The target is a bacterial protein of the DUF1579 family, or possibly one domain of it, and the starting design is a 90-residue minibinder.

Target: MIALSAITSLVGTWRGENQLWLAPGEPVRKSETTAEIEIVAHAQFTEMRYQWADEGHPQEGRIILGQSGDDVKAVWFDTWHMANQFMLCDGRVDGGAASVRGAYAAPPGPDWGWRVAFEPRGADAFRFTMYNITPDGQEFLAVEVLYSRTG

Starting design: MSEDDKYELIVSREKDEDGNERVVFTIRRKEDGKSIKFRNPPDDELTEKVYDLASRLVRILNKPDRYYLEAQAAAIEIHIPIEEYRRANR

Computed backbone of the complex, before any changes:
Amino acid sequence: MIALSAITSLVGTWRGENQLWLAPGEPVRKSETTAEIEIVAHAQFTEMRYQWADEGHPQEGRIILGQSGDDVKAVWFDTWHMANQFMLCDGRVDGGAASVRGAYAAPPGPDWGWRVAFEPRGADAFRFTMYNITPDGQEFLAVEVLYSRTG
Amino acid sequence: MSEDDKYELIVSREKDEDGNERVVFTIRRKEDGKSIKFRNPPDDELTEKVYDLASRLVRILNKPDRYYLEAQAAAIEIHIPIEEYRRANR
């Protein structure tokens, strides 16, 4: 039952164009991206592994999701965004979409939020997005990929 | 700024279309010259605030173990007050 979340419908291989904004109003940075989504750990979790590039330098990330009812817990890392650290995220599935949120330190002020979202677009596409969230709750789009299924 | 830093902060002055002097902060990667520019509105108090924020962003970018979420947060912190000023003075 838990393995039937919206993101389990995304099992397979994917290709798209990664769009990254360093800050609002900055030119978008584009790179090719591939992703693989699998059910792992005795069908108890789903993992997405993806590759991209920052100005030609290879980067990669992973997010592993567990689910209880509509509640989701995830572990995310990305070699550009997080260096050698990972982020614990909590969130929900809703209407076939999934969204999880974690936090990161940005001293000297309070922690910031970070949201990762999956929005299926039929069986063969989904939108993968990430947002910076200020301490007072404003969201700024940081990453967007429109993935198309390759397998 | 150390000579080993990969990013530098450049302060310059430009005139806008109305002839008003604007302070511009450029954060430039030395390796290839790619840069981010923050063009301040003509307001001295805002310009001083943005200088402090841009200096912090450059320090973050030059850390040996930099993590780019922190740099993105600092860049957004520069963007917000500039946009607030622009909305208030349209």

Structures and outcomes alike come from comparing computed models, and none has been measured.

The binder rests mainly on its second helix. Near the start of that helix, Leu69 sits among target His81, Met82, Tyr104 and Trp114, while Gln72 hydrogen bonds to the backbone of target Trp21. Further along, binder Ala73, Ile76, Glu77 and Ile80 cover a surface built around target Trp112 and Phe140. From the binder's strands, Arg29 and Lys34 form salt bridges with target Glu55. Every substitution below is made in the baseline, the best binder so far.

## Design 1: R29K, Y68M, L69N, E77F

Arg29 pairs with target Glu55. In the second helix, Tyr68 touches target Trp80, Leu69 fills the pocket by target Tyr104, and Glu77 meets target Trp112. If the binder takes on these substitutions, its engagement will likely be severely impaired.

The model finds no reliable placement. Polar asparagine in a largely nonpolar pocket is a plausible cause, though it is not tested alone. The baseline stays.

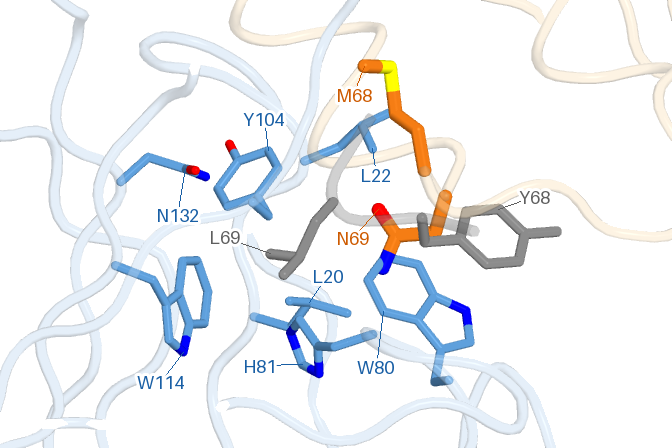
L69N and Y68M laid onto the baseline pose near target Trp80, His81 and Tyr104, with old side chains gray, new ones orange and target residues blue. Only one of the repeated predictions is pictured each time, with dashes for its possible hydrogen bonds; only those that persist from model to model count as bonds in the text.

## Design 2: D32Y, R56E, I76T

Loop residue Asp32 has no steady partner, Arg56 in the first helix leans on target Pro108, and Ile76 covers target Pro24, Trp112, Asn132 and Phe140. The predicted effect on binding is neutral.

Tyr32 hydrogen bonds to target His57, while Glu56 only grazes target Pro107. Thr76, branched like isoleucine, keeps the old partners except Asn132. Binder Lys34 loses its salt bridge, so gains and losses may cancel. Nothing is carried forward.

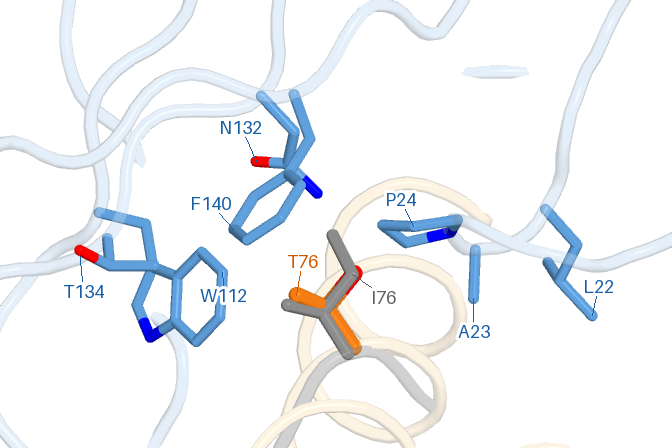
I76T beside target Pro24, Trp112 and Phe140.

## Design 3: R29S, D32N, L69I, E77Y

Arg29 pairs with target Glu55, Asp32 is free, Leu69 occupies its pocket, and Glu77 lies against target Trp112. Checked in silico, this looks like a downgrade.

Ile69 keeps leucine's contacts, Tyr77 adds a hydrogen bond to Trp112, and Asn32 makes one to Glu55. Ser29 loses the salt bridge, which a neutral hydrogen bond may not repay. The baseline is unchanged.

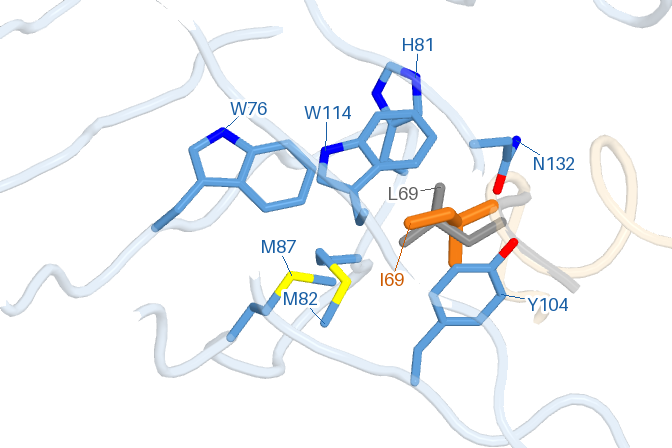
L69I among target His81, Met82, Tyr104 and Trp114.

## Design 4: Y67I, Y68M, H79Y

Tyr67, just before the second helix, touches target Gln85 and hydrogen bonds to the backbone of target Ala105. Tyr68 contacts target Trp80, and His79 contacts target Pro24. With this variant, binding is expected to increase.

Ile67 trades the old contacts for target Met82. Met68 keeps Trp80 and gains a backbone hydrogen bond with target His81, while Tyr79 extends to target Phe140. A closer nonpolar fit at both ends of the helix may explain the gain, though the credit cannot be divided. This becomes the baseline.

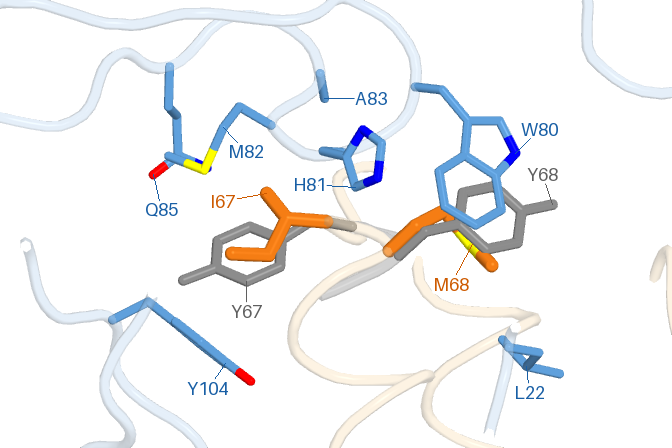
Y67I and Y68M near target Trp80, His81 and Met82.

## Design 5: E70Q

Glu70, in the second helix, only brushes the target stretch from Tyr104 to Pro107. The substitution is predicted to make the binder more potent.

Gln70 hydrogen bonds to the backbone of target Ala105, and binder Met68 gains a backbone bond with target Trp80. Glutamine's amide can donate a hydrogen bond to a backbone carbonyl, which charged glutamate cannot, and that probably explains the improvement. E70Q joins the baseline.

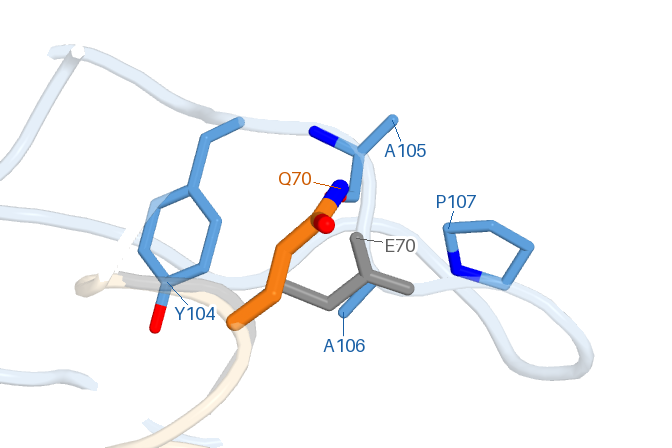
E70Q beside target Tyr104, Ala105, Ala106 and Pro107.

## Design 6: M68Y, Q70E, Y79H

These substitutions restore starting residues. Met68 holds target Trp80 and His81, Gln70 bonds to target Ala105, and Tyr79 spans target Pro24 and Phe140. If the binder reverts, its engagement will likely be much weaker.

The backbone bond to Trp80, the Ala105 bond and the Phe140 contact from position 79 disappear, as does the bond from binder Gln72 to target Trp21. Undoing E70Q probably accounts for part of the drop. The baseline stands.

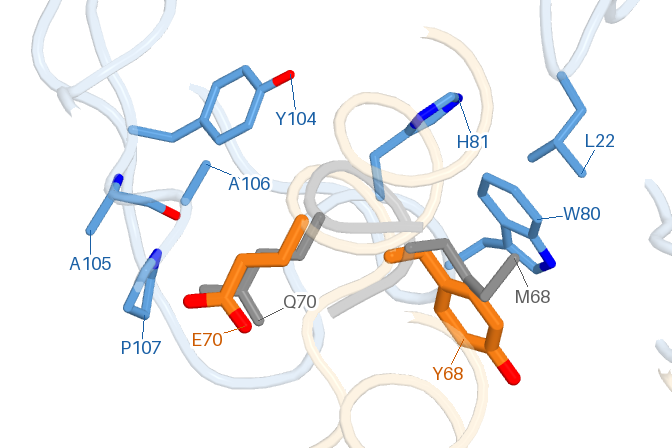
M68Y and Q70E near target Trp80, His81 and Ala105.

## Design 7: R29K, A71W, Q72Y, Y79L

Arg29 pairs with target Glu55, and helical Ala71 grazes target Leu22. Gln72 bonds to target Trp21 between target Leu22 and Trp80, while Tyr79 covers target Pro24 and Phe140. The computed effect is strongly unfavorable.

Trp71 rests on Leu22, and Tyr72 reaches target His81 and Trp114. However, the Trp21 bond and the salt bridge are gone, and Leu79 hardly meets the target. Added bulk apparently cannot replace those interactions. The design is dropped.

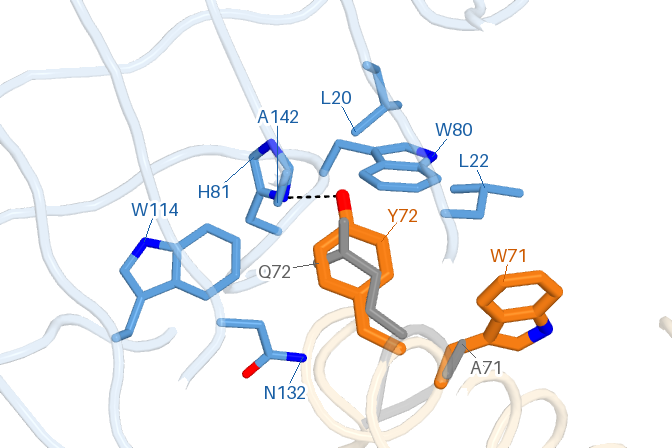
Q72Y and A71W near target Leu22, Trp80 and His81.

## Design 8: R66P

Arg66, in the loop before the second helix, lightly touches target Trp80 and Ala83. In silico, the substitution looks like a wash.

Pro66 makes the same glancing contacts, suggesting that this side chain contributes little and that the loop tolerates a rigid residue. The baseline keeps arginine.

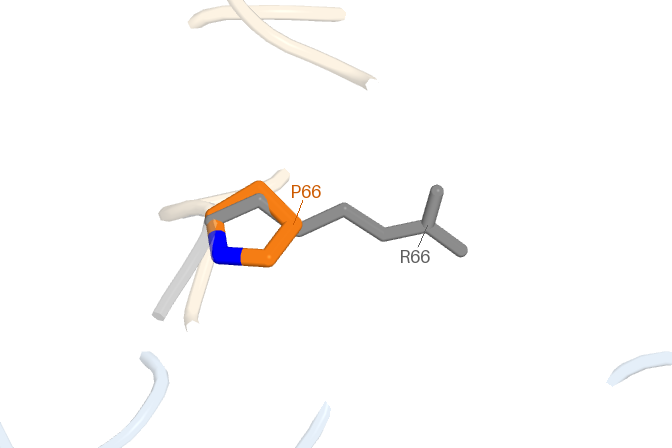
R66P, with no target residue close enough to be drawn.

## Design 9: R56K, I67V, A73P

Arg56 touches target Pro108, Ile67 touches target Met82, and Ala73 sits against target Tyr104 and Trp112. Binding of this variant is expected to fall sharply.

No dependable pose emerges. The other changes are conservative, so suspicion falls on Pro73, which lacks the backbone NH a helix needs and could distort it mid-interface. The baseline stays.

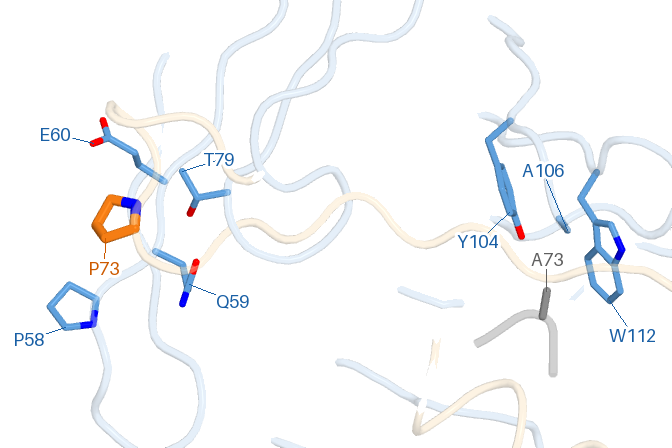
A73P laid onto the baseline pose, with target Tyr104, Ala106 and Trp112.

## Design 10: Q72D

Gln72 lies against target Leu22 and Trp80 and bonds to the backbone of target Trp21. This substitution is predicted to leave the binder far less potent.

The model cannot place the variant with confidence, and here a single change is responsible. Aspartate is shorter, lacks the amide donor and would bring a charge into nonpolar surroundings, any of which could matter. Gln72 is retained.

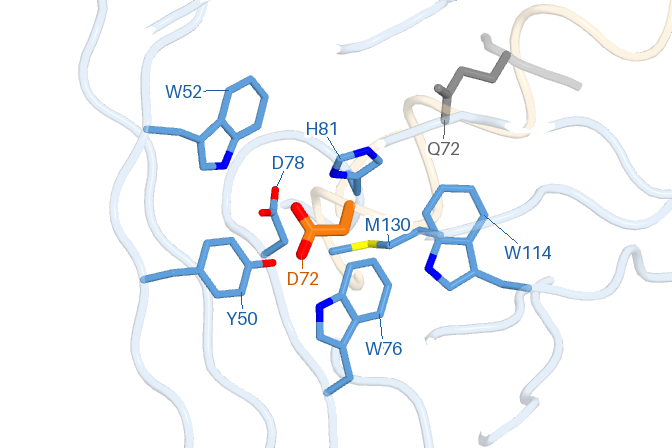
Q72D laid onto the baseline pose, with target Trp76, Asp78, His81 and Trp114.

## Design 11: I67L, M68Y, L69Y

Ile67 contacts target Met82, Met68 makes backbone bonds with target Trp80 and His81, and Leu69 fills the pocket. If the binder takes on all three, its engagement will likely suffer greatly.

Leu67 adds target Gln85 and Tyr69 adds target Met87, but Tyr68 loses the backbone bond to Trp80. Binder Asp32 also comes near the like-charged target Glu55. The rigid rings may seat the helix poorly despite touching more of the target. The baseline is unchanged.

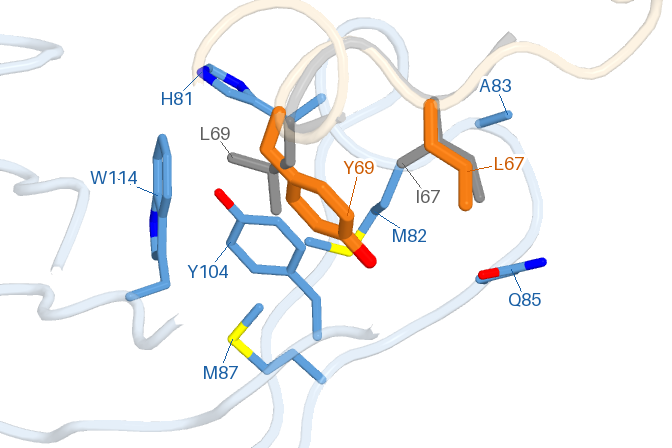
L69Y and I67L near target Met82, Gln85, Met87 and Tyr104.

## Design 12: R56F, A75V, Y79F

Arg56 leans on target Pro108, helical Ala75 on target Leu22, and Tyr79 on target Pro24 and Phe140. The modelled effect on binding is strongly unfavorable.

Phe56 contacts target Pro107 as well as Pro108, Val75 shifts to target Ala23, and Phe79 merely grazes Pro24. Looser packing at position 79 may contribute, but these contacts do not explain so large a drop. None is kept.

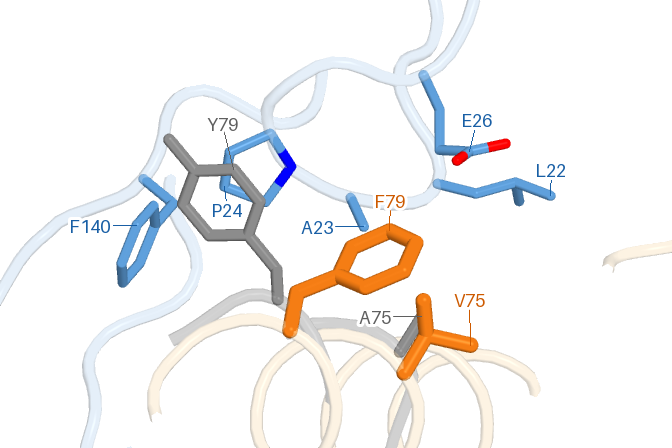
Y79F and A75V near target Leu22, Ala23, Pro24 and Phe140.

## Design 13: A75V

Here Ala75, which touches target Leu22, changes alone. Checked in silico, binding looks about the same.

Val75 meets target Ala23 and Glu26, while binder Tyr79 loses target Phe140. Valine is tolerated, so the drop in design 12 probably involves R56F, Y79F or the combination. The baseline keeps alanine.

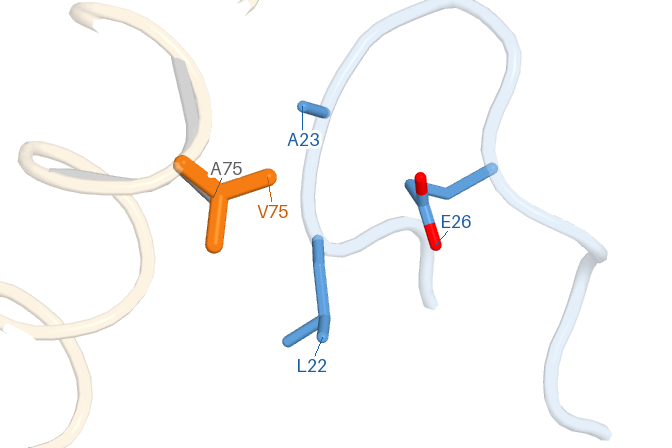
A75V beside target Leu22, Ala23 and Glu26.

## Design 14: D65N, L69M, A74T, P81A

Loop residue Asp65 brushes target Ala83, and Leu69 sits among target His81, Met82, Tyr104 and Trp114. Ala74 and Pro81, in the second helix, have no steady partners. With these substitutions, binding is expected to rise.

Asn65 hydrogen bonds to target Asn84. Met69 gives up Met82 but reaches target Trp76 and Met87, and binder Gln70 now rests on Tyr104. Flexible methionine may follow the pocket further in. Thr74 and Ala81 still have no steady contact, although replacing proline could steady the helix. No change is isolated, and all four enter the baseline.

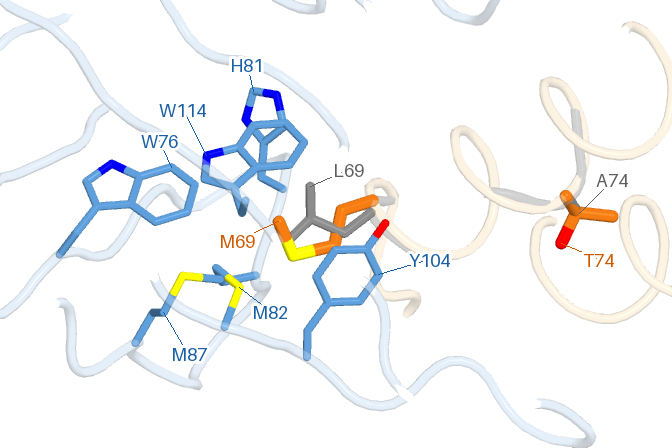
L69M and A74T, with target Trp76, Met87, Tyr104 and Trp114.

## Design 15: N40P, I67E, M69L, A75M

Strand residue Asn40 has no steady partner. Ile67 touches target Met82, Met69 reaches target Trp76 and Met87, and Ala75 touches target Leu22. The variant is predicted to be about as potent as the baseline.

Pro40 stays out of contact, and Leu69 gives up Trp76, Met87 and the bond to target Tyr104. Glu67 hydrogen bonds to target Gln85 and Met75 adds target Glu26, perhaps offsetting those losses. Leucine evidently remains workable in the pocket. The baseline stays.

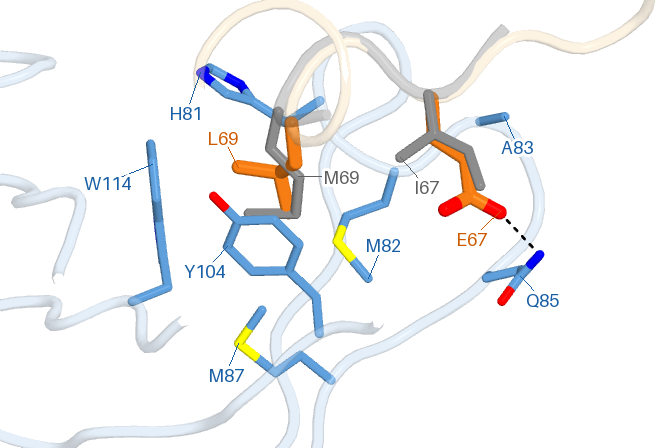
M69L and I67E near target Met82, Gln85 and Tyr104.

## Design 16: M68L, Q72N, A75S, I76T

Met68 holds target Trp80 and His81, Gln72 bonds to target Trp21, Ala75 touches target Leu22, and Ile76 covers target Ala23, Trp112, Asn132 and Phe140. If the binder adopts these substitutions, its engagement will likely be badly impaired.

Leu68 loses its backbone bonds, and the shorter Asn72 misses Trp21. Ser75 keeps Leu22, Thr76 loses Asn132, and binder Asn65 and Met69 each lose a hydrogen bond. Since design 2 tolerates Thr76, positions 68 and 72 are likelier causes. The design is set aside.

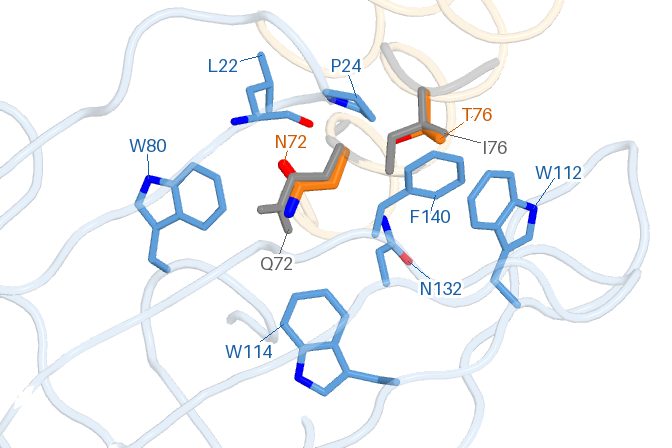
Q72N and I76T among target Leu22, Trp80, Trp112 and Phe140.

## Design 17: M68L, A73F, I76V, E77M

Met68 again holds target Trp80 and His81, while Ala73, Ile76 and Glu77 all contact target Trp112. The predicted effect is strongly unfavorable.

Leu68 again lacks the backbone bonds. Phe73 adds target Ala106, Val76 loses target Asn132, and Met77 keeps Trp112. Binder Arg56 and Asn65 also lose their partners. Leu68 could be responsible, or a ring replacing alanine may shift the helix. The baseline stands.

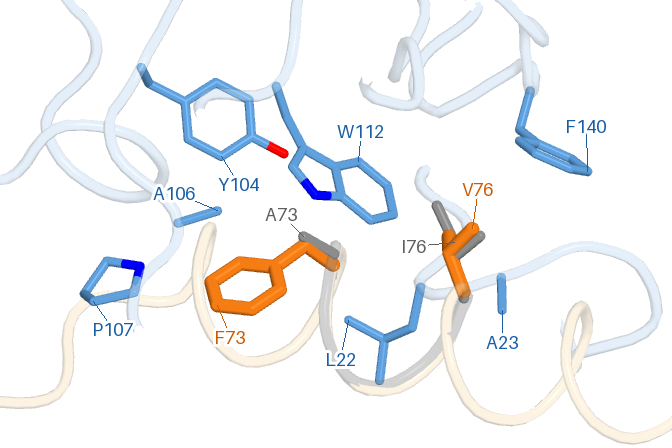
I76V and A73F near target Tyr104, Ala106, Trp112 and Phe140.

## The final design

The best overall is design 14, which carries D65N, Y67I, Y68M, L69M, E70Q, A74T, H79Y and P81A. It has a confidently modelled interface and is predicted to bind far better than the start.

Final sequence: MSEDDKYELIVSREKDEDGNERVVFTIRRKEDGKSIKFRNPPDDELTEKVYDLASRLVRILNKPNRIMMQAQATAIEIYIAIEEYRRANR

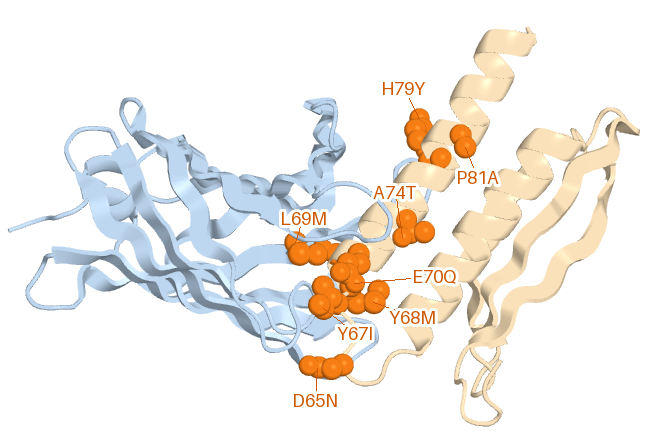
The final complex, with the target pale blue, the binder pale orange and side chains that differ from the start as orange spheres.

## What this target wants

The predictions favor an unbroken helix laid across the target's aromatic residues and secured by hydrogen bonds to its backbone. The clearest evidence concerns the binder's glutamines. Gln70 is preferred to glutamate beside target Ala105, and Gln72, which reaches target Trp21, cannot be exchanged for aspartate.

The remaining preferences come mostly from combined changes and are less certain. Binder position 69 suits methionine or leucine in the pocket by target Tyr104 and Trp114. Met68 accompanies backbone bonding to target Trp80 and His81, and every design replacing it scores much lower. The models also favor small Ala73 against target Tyr104 and Trp112, branched Ile76 (or threonine) over Trp112, Tyr79 across target Pro24 and Phe140, and Arg29 opposite target Glu55. Binder positions 66, 67 and 75 allow more variety.

The predictions argue against shortening, charging or enlarging position 72, placing asparagine or tyrosine at 69, and putting proline or a large ring at 73. Extra contacts from bulky side chains do not by themselves improve modelled binding, especially when backbone hydrogen bonds are lost.